# Editing a nanobody against a Methanoregula anti-sigma regulatory factor

The surface covered by the binder in the modelled complex consisted of helices bearing acidic, polar and hydrophobic side chains, together with an adjoining loop region. It belonged to an anti-sigma regulatory factor (Ser/Thr protein kinase) from Methanoregula, and the binder was a nanobody (VHH) of 115 residues. All structures and effects on binding were computed, so they are plausible estimates rather than measurements.

Target sequence: MSERPAALSIRSDINEIPRVSDLIESVMQGHQFPDEDILDTQLAVEEVVTNVIMHGYGEAGGEILVSLSYHADESAMEIRVEDSAEPFDPLSLPEPDISASIDDRKIGGLGIFLTRQVMDDIRYRYEDNKNVLILKKKRSG

Starting nanobody: QLQLVESGGGLVQAGGSMRLSCAASRNIRYFEVGWHRQAPGKQRELVAKILLKETVYADSVKGRFTISRDNTKNTVYLQMNSLKVEDTAVYYCAALDVLEGVEYWGQGTQVTVSS

The predicted pose of the binder on its target:
Amino acid sequence: MSERPAALSIRSDINEIPRVSDLIESVMQGHQFPDEDILDTQLAVEEVVTNVIMHGYGEAGGEILVSLSYHADESAMEIRVEDSAEPFDPLSLPEPDISASIDDRKIGGLGIFLTRQVMDDIRYRYEDNKNVLILKKKRSG
Amino acid sequence: QLQLVESGGGLVQAGGSMRLSCAASRNIRYFEVGWHRQAPGKQRELVAKILLKETVYADSVKGRFTISRDNTKNTVYLQMNSLKVEDTAVYYCAALDVLEGVEYWGQGTQVTVSS
């Protein structure tokens, strides 16, 4: 069957995030992903979207497009997060020093660190005046 | 909210091996879990910690100790080999909820290494 990606456009508003999480759950359940894969993906995408809302758009606001595409040849879900905020690659931040004590570690870097650890691939592009972050999760087991 | 229970401590001869277990009361996938130890008269120090697939060891235990986790049992292990008298301490399990920033500690288990 020819597949359009499942997509959701939200306002830059933290209260919209549950709608994104619901879309992820619905689409990934439909492709037989185990619950742990879904939770990992929700965690990663929620972190990315939160950063766009809080640090990308800030008070200026804007819209965020989240789309999911299943790739049967890899048994993988691709998630695209697009925004029109100022260009910013969240992957350009240095990884937190996990050897440091909690008191010395910056908490903000752990969200992106966890995202990198639970997703199989993450790539950033800036194109057509948009930030595009592409995340991939392979179905486990 | 999260309970941590250590087990596996006791008396062992130098050169011996011992495995400590830290059983968590719920899922700890997104927790940084580690072992700390405190010898008499000394400050508590990190021994080893694990977050997802990443591990960190104190220099004094590298090559002798191995931390691992079994998420199906919500348990983190510390395998201690080639034990030395200076490894004698109370060993504590600690878990940090990385998303919420809340830290939990177990009650501790005594490890005594005799010469």
């Amino acid at each position: 069957m020819s597949e359009r990606p499942a997509a959701l456009s939200i306002r830059s508003d933290i209260n919209e995030i549950p709608r994104v999480s619901d879309l992820i759950e619905s689409v990934m359940q439909g492709h037989q992903f185990p619950d742990e894969d879904i939770l990992d993906t929700q965690l990663a995408v929620e972190e990315v979207v939160t950063n766009v809302i809080m640090h990308g758009y800030g008070e200026a606001g804007g819209e965020i497009l989240v789309s999911l595409s299943y790739h049967a040849d890899e048994s993988a879900m691709e998630i695209r997060v697009e925004d029109s905020a100022e260009p910013f690659d969240p992957l350009s931040l240095p990884e937190p020093d996990i050897s440091a004590s909690i008191d010395d570690r910056k908490i903000g870097g752990l969200g992106i660190f966890l995202t990198r650890q639970v997703m199989d691939d993450i790539r950033y592009r800036y194109e057509d005046n948009k930030n595009v972050l592409i995340l991939k999760k392979k179905r486990s087991g | 909210q999260l309970q941590l229970v250590e087990s596996g401590g006791g008396l062992v001869q130098a050169g011996g091996s011992m495995r400590l277990s830290c059983a968590a009361s719920r899922n700890i996938r997104y927790f940084e879990v580690g072992w700390h130890r405190q010898a008499p008269g000394k400050q508590r120090e990190l021994v080893a910690k694990i977050l997802l697939k990443e591990t960190v060891y104190a220099d004094s235990v590298k090559g002798r100790f191995t931390i691992s986790r079994d998420n199906t049992k919500n348990t983190v292990y510390l395998q201690m080999n080639s034990l030395k008298v200076e490894d004698t301490a109370v060993y504590y399990c600690a878990a940090l909820d990385v998303l919420e920033g809340v830290e939990y500690w177990g009650q501790g288990t005594q490890v005594t290494v005799s010469s």

Residues were numbered sequentially along each chain, without an antibody numbering scheme. Every edit was made in the binder, and each variant was compared with the template, the best design up to that point.

## The binder's CDR loops

K49R/L51W enlarged two CDR2 residues. Their contacts were unknown, because the starting design could not be placed reliably on the target. Compared with the template, the variant showed a predicted loss of affinity. Its placement was also uncertain, leaving no structural explanation.

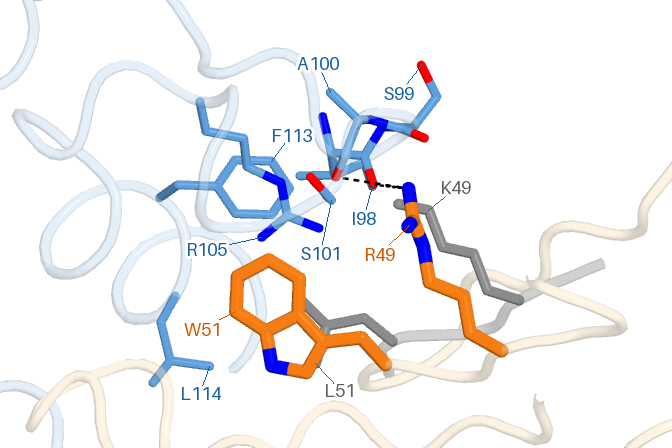
K49R/L51W is shown with old side chains in gray, new ones in orange and target residues, including I98, R105 and F113, in blue. Throughout, dashed lines are the polar contacts of just the one model drawn; a bond that most other predictions lack is treated as absent in the text.

G101N/E103G added a side chain at one CDR3 position and removed one at another, neither with known contacts. Of the template and the variant, neither was predicted to be the better binder. The binding mode remained unresolved, and the edits were not kept.

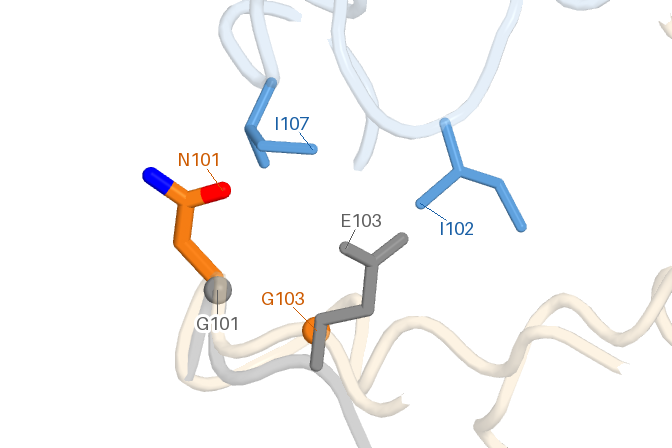
G101N/E103G is shown with target I102 and I107.

R29G removed a positively charged CDR1 side chain whose partners were undefined. Predicted binding deteriorated after this edit. No dependable pose emerged, but lost charge or a more flexible loop could have contributed.

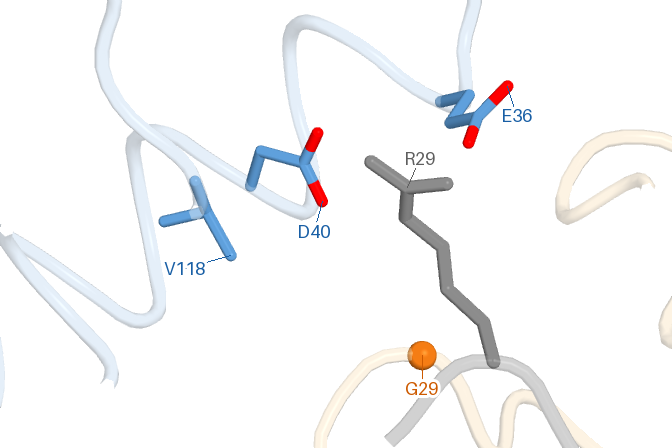
R29G is shown with target E36, D40 and V118.

R29W replaced the same arginine with a large aromatic residue. With this edit, binding was expected to be poorer. The pose again stayed uncertain. Since neither glycine nor tryptophan could stand in for arginine, its charge may have mattered more than its bulk.

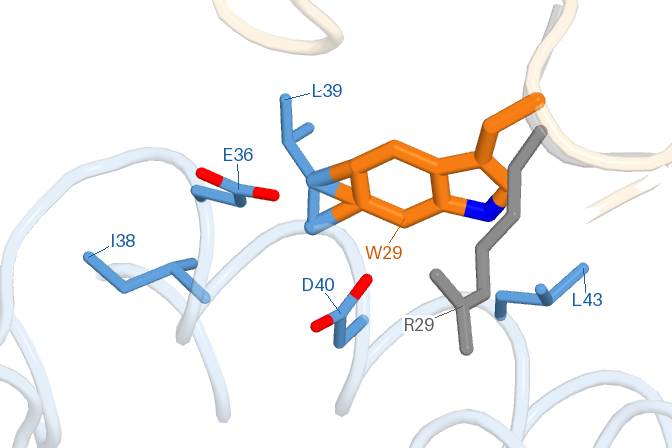
R29W is shown with target E36, D40 and L43, with the old binder laid onto the new pose.

Y30K exchanged the neighbouring tyrosine, also without assigned contacts, for a flexible, charged residue. The variant was predicted to bind more weakly than the template. It could not be placed reliably, so a need for the ring was only a tentative inference. The starting design remained the template.

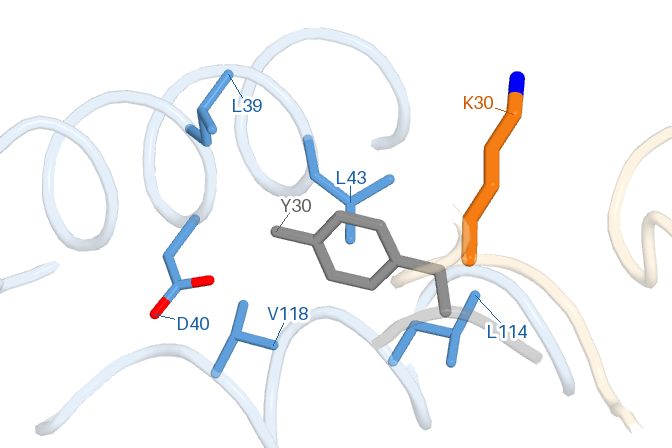
Y30K is shown with target D40, L43, L114 and V118.

## CDR2 and CDR3 across the target's helices and loop

L52Y put a tyrosine in place of a CDR2 leucine with no established partners. Relative to the template, the variant showed a predicted gain in affinity. The complex now had a well-defined pose, in which binder Y52 hydrogen-bonded to target D40 and lay against target D40, Q117 and V118. This packing may have helped seat CDR2, although why leucine served less well was unclear. L52Y was carried forward.

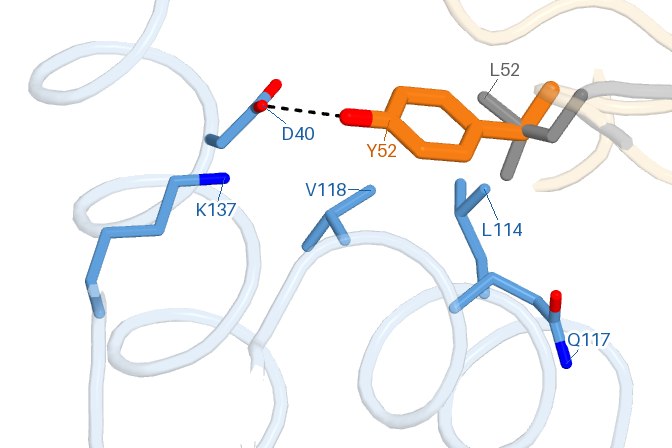
L52Y is shown with target D40, Q117, V118 and K137.

K49N/V98Y altered CDR2 and CDR3. Binder K49 had hydrogen-bonded to the backbone of target I98 and A100 and rested on target I98 and S99, with its charge near target R105. Binder V98 had touched target L110. Of the two designs, the variant was predicted to be by far the better binder.

Binder N49 kept the backbone bond to target I98, while binder Y98 spread over target P96, L110, F113 and L114 and hydrogen-bonded to target R105. Binder E32 also gained packing with target I98, and binder H36 a hydrogen bond and packing with target S101. Relief of charge repulsion and fuller coverage of a hydrophobic patch were both plausible causes, and their shares could not be separated. Both edits entered the template.

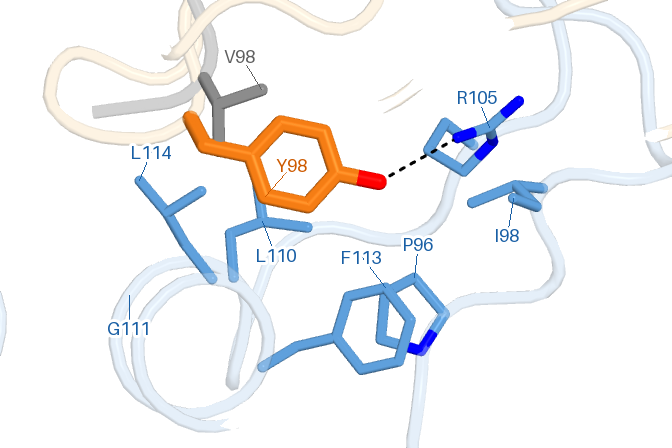
V98Y is shown with target P96, R105, L110, F113 and L114.

## CDR1 at the acidic patch

R29I/A95G changed binder R29, which had formed salt bridges with target E36 and D40, and binder A95, which had only grazed target I102. Predicted binding deteriorated sharply. Binder I29 made no lasting contact, and G95 remained marginal. Several contacts elsewhere disappeared, including a hydrogen bond from binder Y52 to target K137. The missing salt bridges were the likeliest cause, though glycine may also have loosened CDR3. The template was retained.

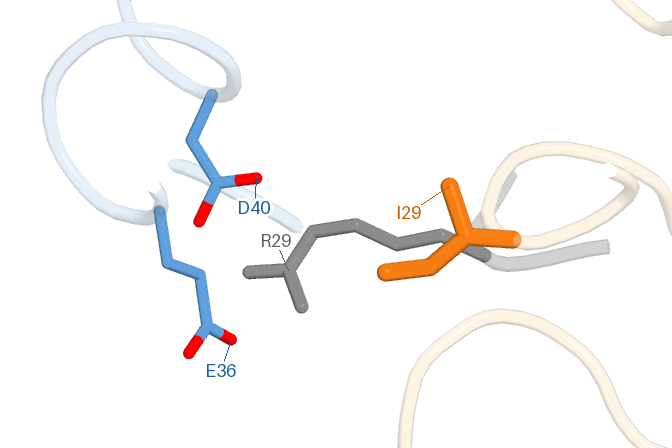
R29I is shown with target E36 and D40.

R29N/Y30W replaced the same salt-bridging arginine along with binder Y30. That tyrosine had hydrogen-bonded to the side chain and backbone of target D40 and nestled against target D40, L43, L114 and V118. With these edits, binding was expected to be much poorer. The variant no longer had a reliable pose and was set aside. Losing the charge, crowding the tyrosine's site, or both could have unseated CDR1.

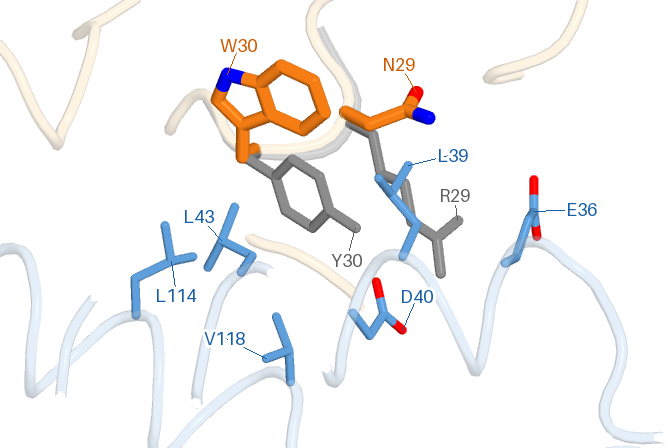
R29N/Y30W is shown with target E36, D40, L43 and V118, with the variant laid onto the earlier design's pose.

## The surface around target F113 and Q117

L51V/E54T shortened two CDR2 side chains. Binder L51 had rested on target F113 and Q117, whereas binder E54 had only brushed target I98 and Q117. The variant was predicted to bind more tightly than the template.

Binder V51 now met target I98 and F113, and binder T54 hydrogen-bonded to target Q117. Binder L46 and L99 gained packing with target A100 and L43, respectively. In exchange, binder E32 lost target I98, and binder Y98 lost its contacts with target P96 and R105. The smaller residues may have allowed a closer fit, but neither was tested alone. Both edits were carried forward.

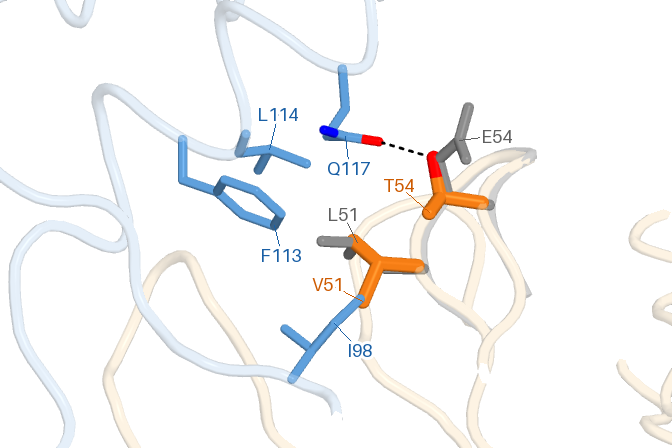
L51V/E54T is shown with target I98, F113, L114 and Q117.

V56N/Y98V changed binder V56, which had lain against target I98 and S99, and binder Y98, which had covered target L110, F113 and L114. In comparison with the template, the variant showed a predicted loss of affinity. Binder N56 scarcely reached target I98, and binder V98 kept target L110 and L114 but not F113. Reduced hydrophobic packing at either site could have accounted for the loss, and neither edit was kept.

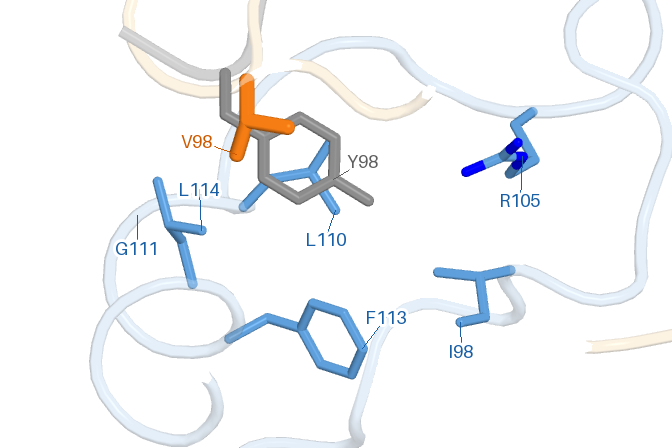
Y98V is shown with target L110, F113 and L114.

Y30L/Y52I made two tyrosines aliphatic. Both had hydrogen-bonded to target D40 and packed on the helices, and binder Y52 had also bonded to target K137. Of the two designs, the template was the better predicted binder and was retained. Binder L30 only skimmed its site, and binder I52 packed on target Q117 alone. New contacts, including a bond from binder K53 to the backbone of target R116, apparently did not compensate. The loosely filled site at position 30 was a plausible cause, though Y52I may have contributed.

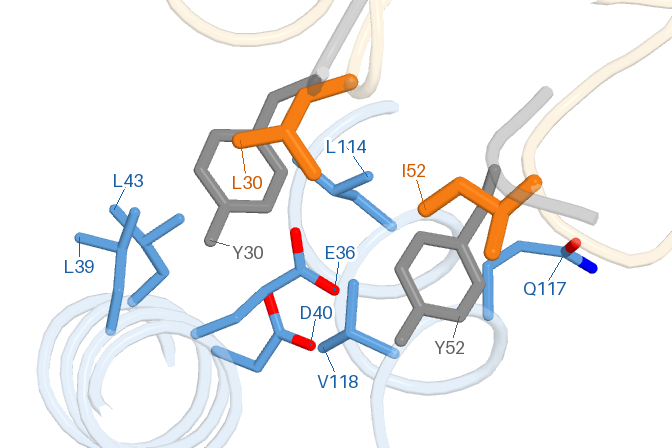
Y30L/Y52I is shown with target D40, L43, L114, Q117 and V118.

T54P/L99F replaced binder T54, the hydrogen-bond partner of target Q117, and binder L99, which had touched target L43. Modelled binding deteriorated greatly. Binder P54 met target Q117 without the bond, while binder F99 reached target L43, E47, G111 and L114. Binder Y30 lost its packing with target L114, and binder Y52 its bond to target K137. Proline may have strained CDR2, or phenylalanine may have crowded binder Y30. Despite the broader contact at position 99, the variant was dropped.

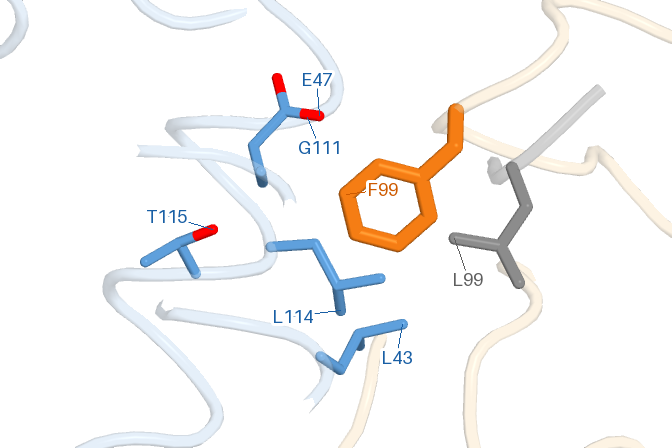
L99F is shown with target L43, E47, G111 and L114.

## The patches at target D40 and L110

R29N/Y98W changed the arginine paired with target E36 and D40 and the tyrosine lying on target L110, F113 and L114. With both edits made, binding was expected to be poorer. Binder N29 had no stable partner. Binder W98 kept the tyrosine's contacts and added target P96 and I98, and packing around target I102 increased, although binder L46, V51 and Y52 lost interactions. The added packing probably failed to offset the missing salt bridges, leaving the effect of tryptophan itself unresolved. The template stayed unchanged.

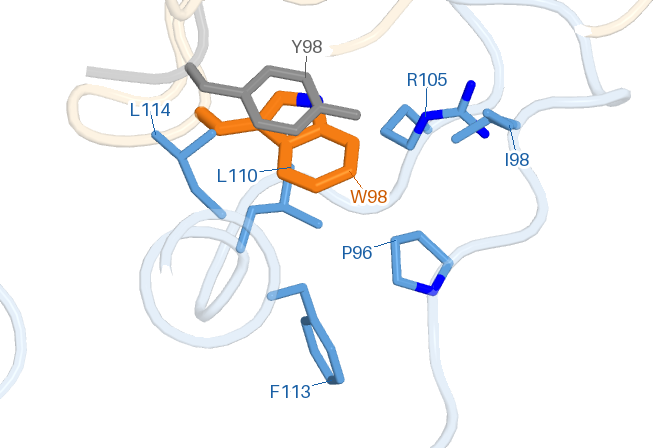
Y98W is shown with target P96, I98, L110, F113 and L114.

Y52R/L96I replaced binder Y52, which had bonded to target D40 and K137 and packed on target D40, Q117 and V118. Binder L96 had lightly touched target I102 and I107. The variant and the template were predicted to bind about equally. Binder R52 formed a salt bridge with target D40 and still lay on target Q117 and V118, but approached the like charge of target K137. Binder I96 sat more closely against target I102 and I107. Gains and penalties may have cancelled, and the edits were not adopted.

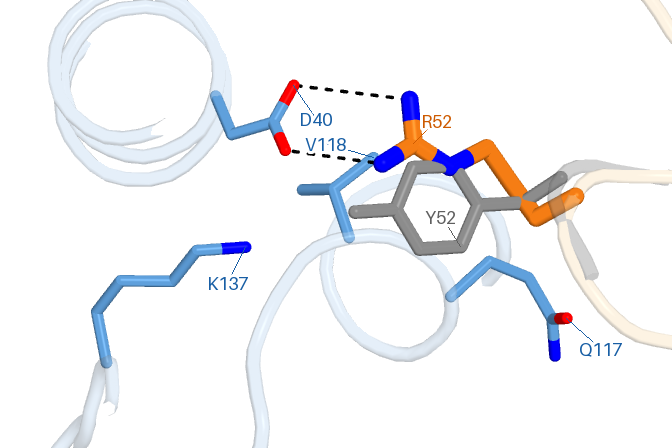
Y52R is shown with target D40, Q117, V118 and K137.

Y52V alone replaced the tyrosine that had bonded to target D40 and K137. Compared with the template, the variant showed essentially no change in predicted affinity. Binder V52 retained packing with target Q117 and V118, and binder K53 gained packing and a backbone hydrogen bond with target Q117. The tyrosine's hydrogen bonds thus seemed dispensable or replaceable in this setting. The template kept Y52.

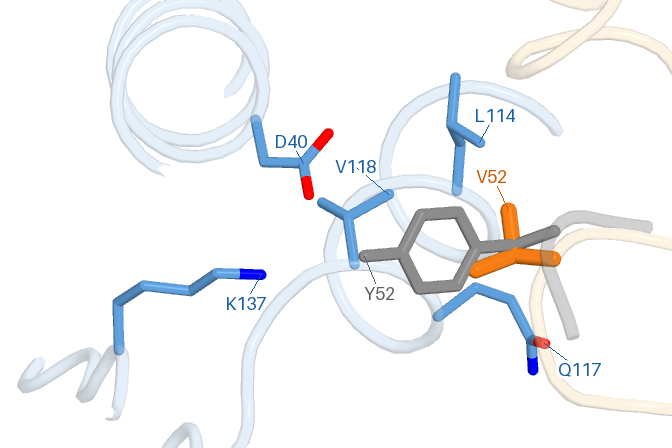
Y52V is shown with target D40, Q117, V118 and K137.

Y98N put a small polar residue in place of the ring covering target L110, F113 and L114. Of the two designs, the template was predicted to be the better binder. Binder N98 touched only target L110, and binder Y52 lost its bond to target K137. This single edit suggested that position 98 needed a broad hydrophobic face, and it was not kept.

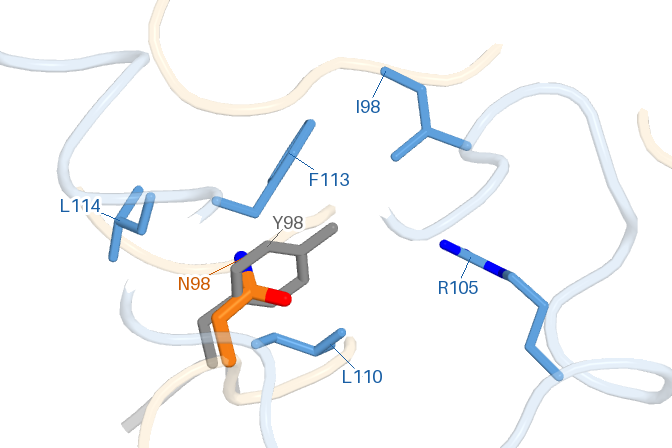
Y98N is shown with target L110, F113 and L114.

Y30D/G101R introduced charges at binder Y30, which had bonded to target D40 amid target L43, L114 and V118, and at binder G101, which had hardly reached target L110. Predicted binding deteriorated severely. Binder D30 retained only target L43, and binder R101 grazed target I107. Binder R29, Y52 and L99 also lost contacts. Aspartate probably left the site underfilled and repelled target D40, although a cost from G101R could not be excluded.

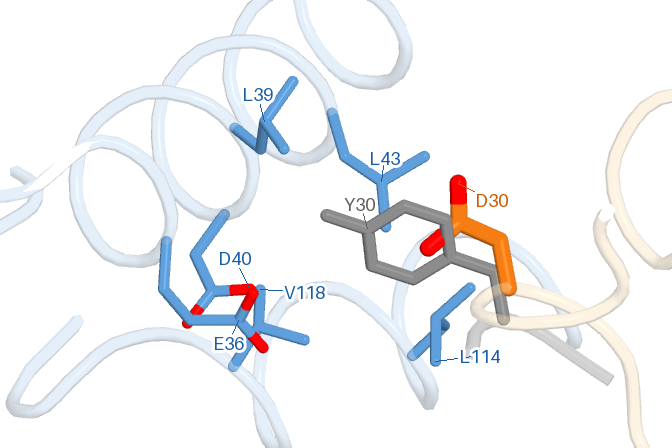
Y30D is shown with target E36, D40, L43, L114 and V118.

## The whole interface

The best design overall carried K49N/L51V/L52Y/E54T/V98Y. It had a confidently modelled interface and was predicted to bind far better than the starting nanobody.

Final sequence: QLQLVESGGGLVQAGGSMRLSCAASRNIRYFEVGWHRQAPGKQRELVANIVYKTTVYADSVKGRFTISRDNTKNTVYLQMNSLKVEDTAVYYCAALDYLEGVEYWGQGTQVTVSS

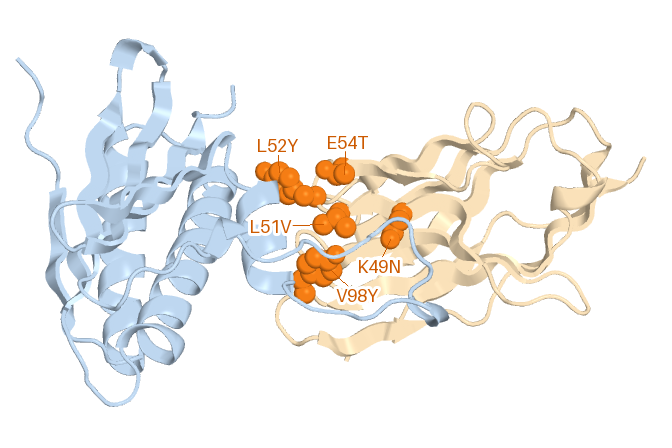
The final complex is shown with the target in pale blue, the binder in pale orange and the side chains that differ from the start as orange spheres.

In CDR1, the predictions favored arginine at binder position 29, opposite target E36 and D40, and tyrosine at position 30, bonding to target D40 while covering target L43, L114 and V118. Every variant that changed either residue fared worse, whether edited alone or in a pair. In CDR3, they favored a broad aromatic side chain such as tyrosine at position 98, over target L110, F113 and L114.

In CDR2, the favored residues were a neutral asparagine at 49 near target R105, a compact valine at 51 and a threonine at 54 bonding to target Q117, although each arrived with another edit. Position 52 was more permissive. Tyrosine improved on the starting leucine, but valine, or arginine together with L96I, later did about as well, and all three packed against target Q117 and V118. Binder V56 lay on the target loop, while unedited binder E32, H36, R44, L46 and W105 engaged the target stretch from S99 to R105 with untested importance.

The predictions argued against removing the charge at binder position 29, placing a charge at 30 or putting a small polar residue at 98. They also disfavored T54P combined with L99F, where a bulkier residue touched more of the target while established contacts were lost.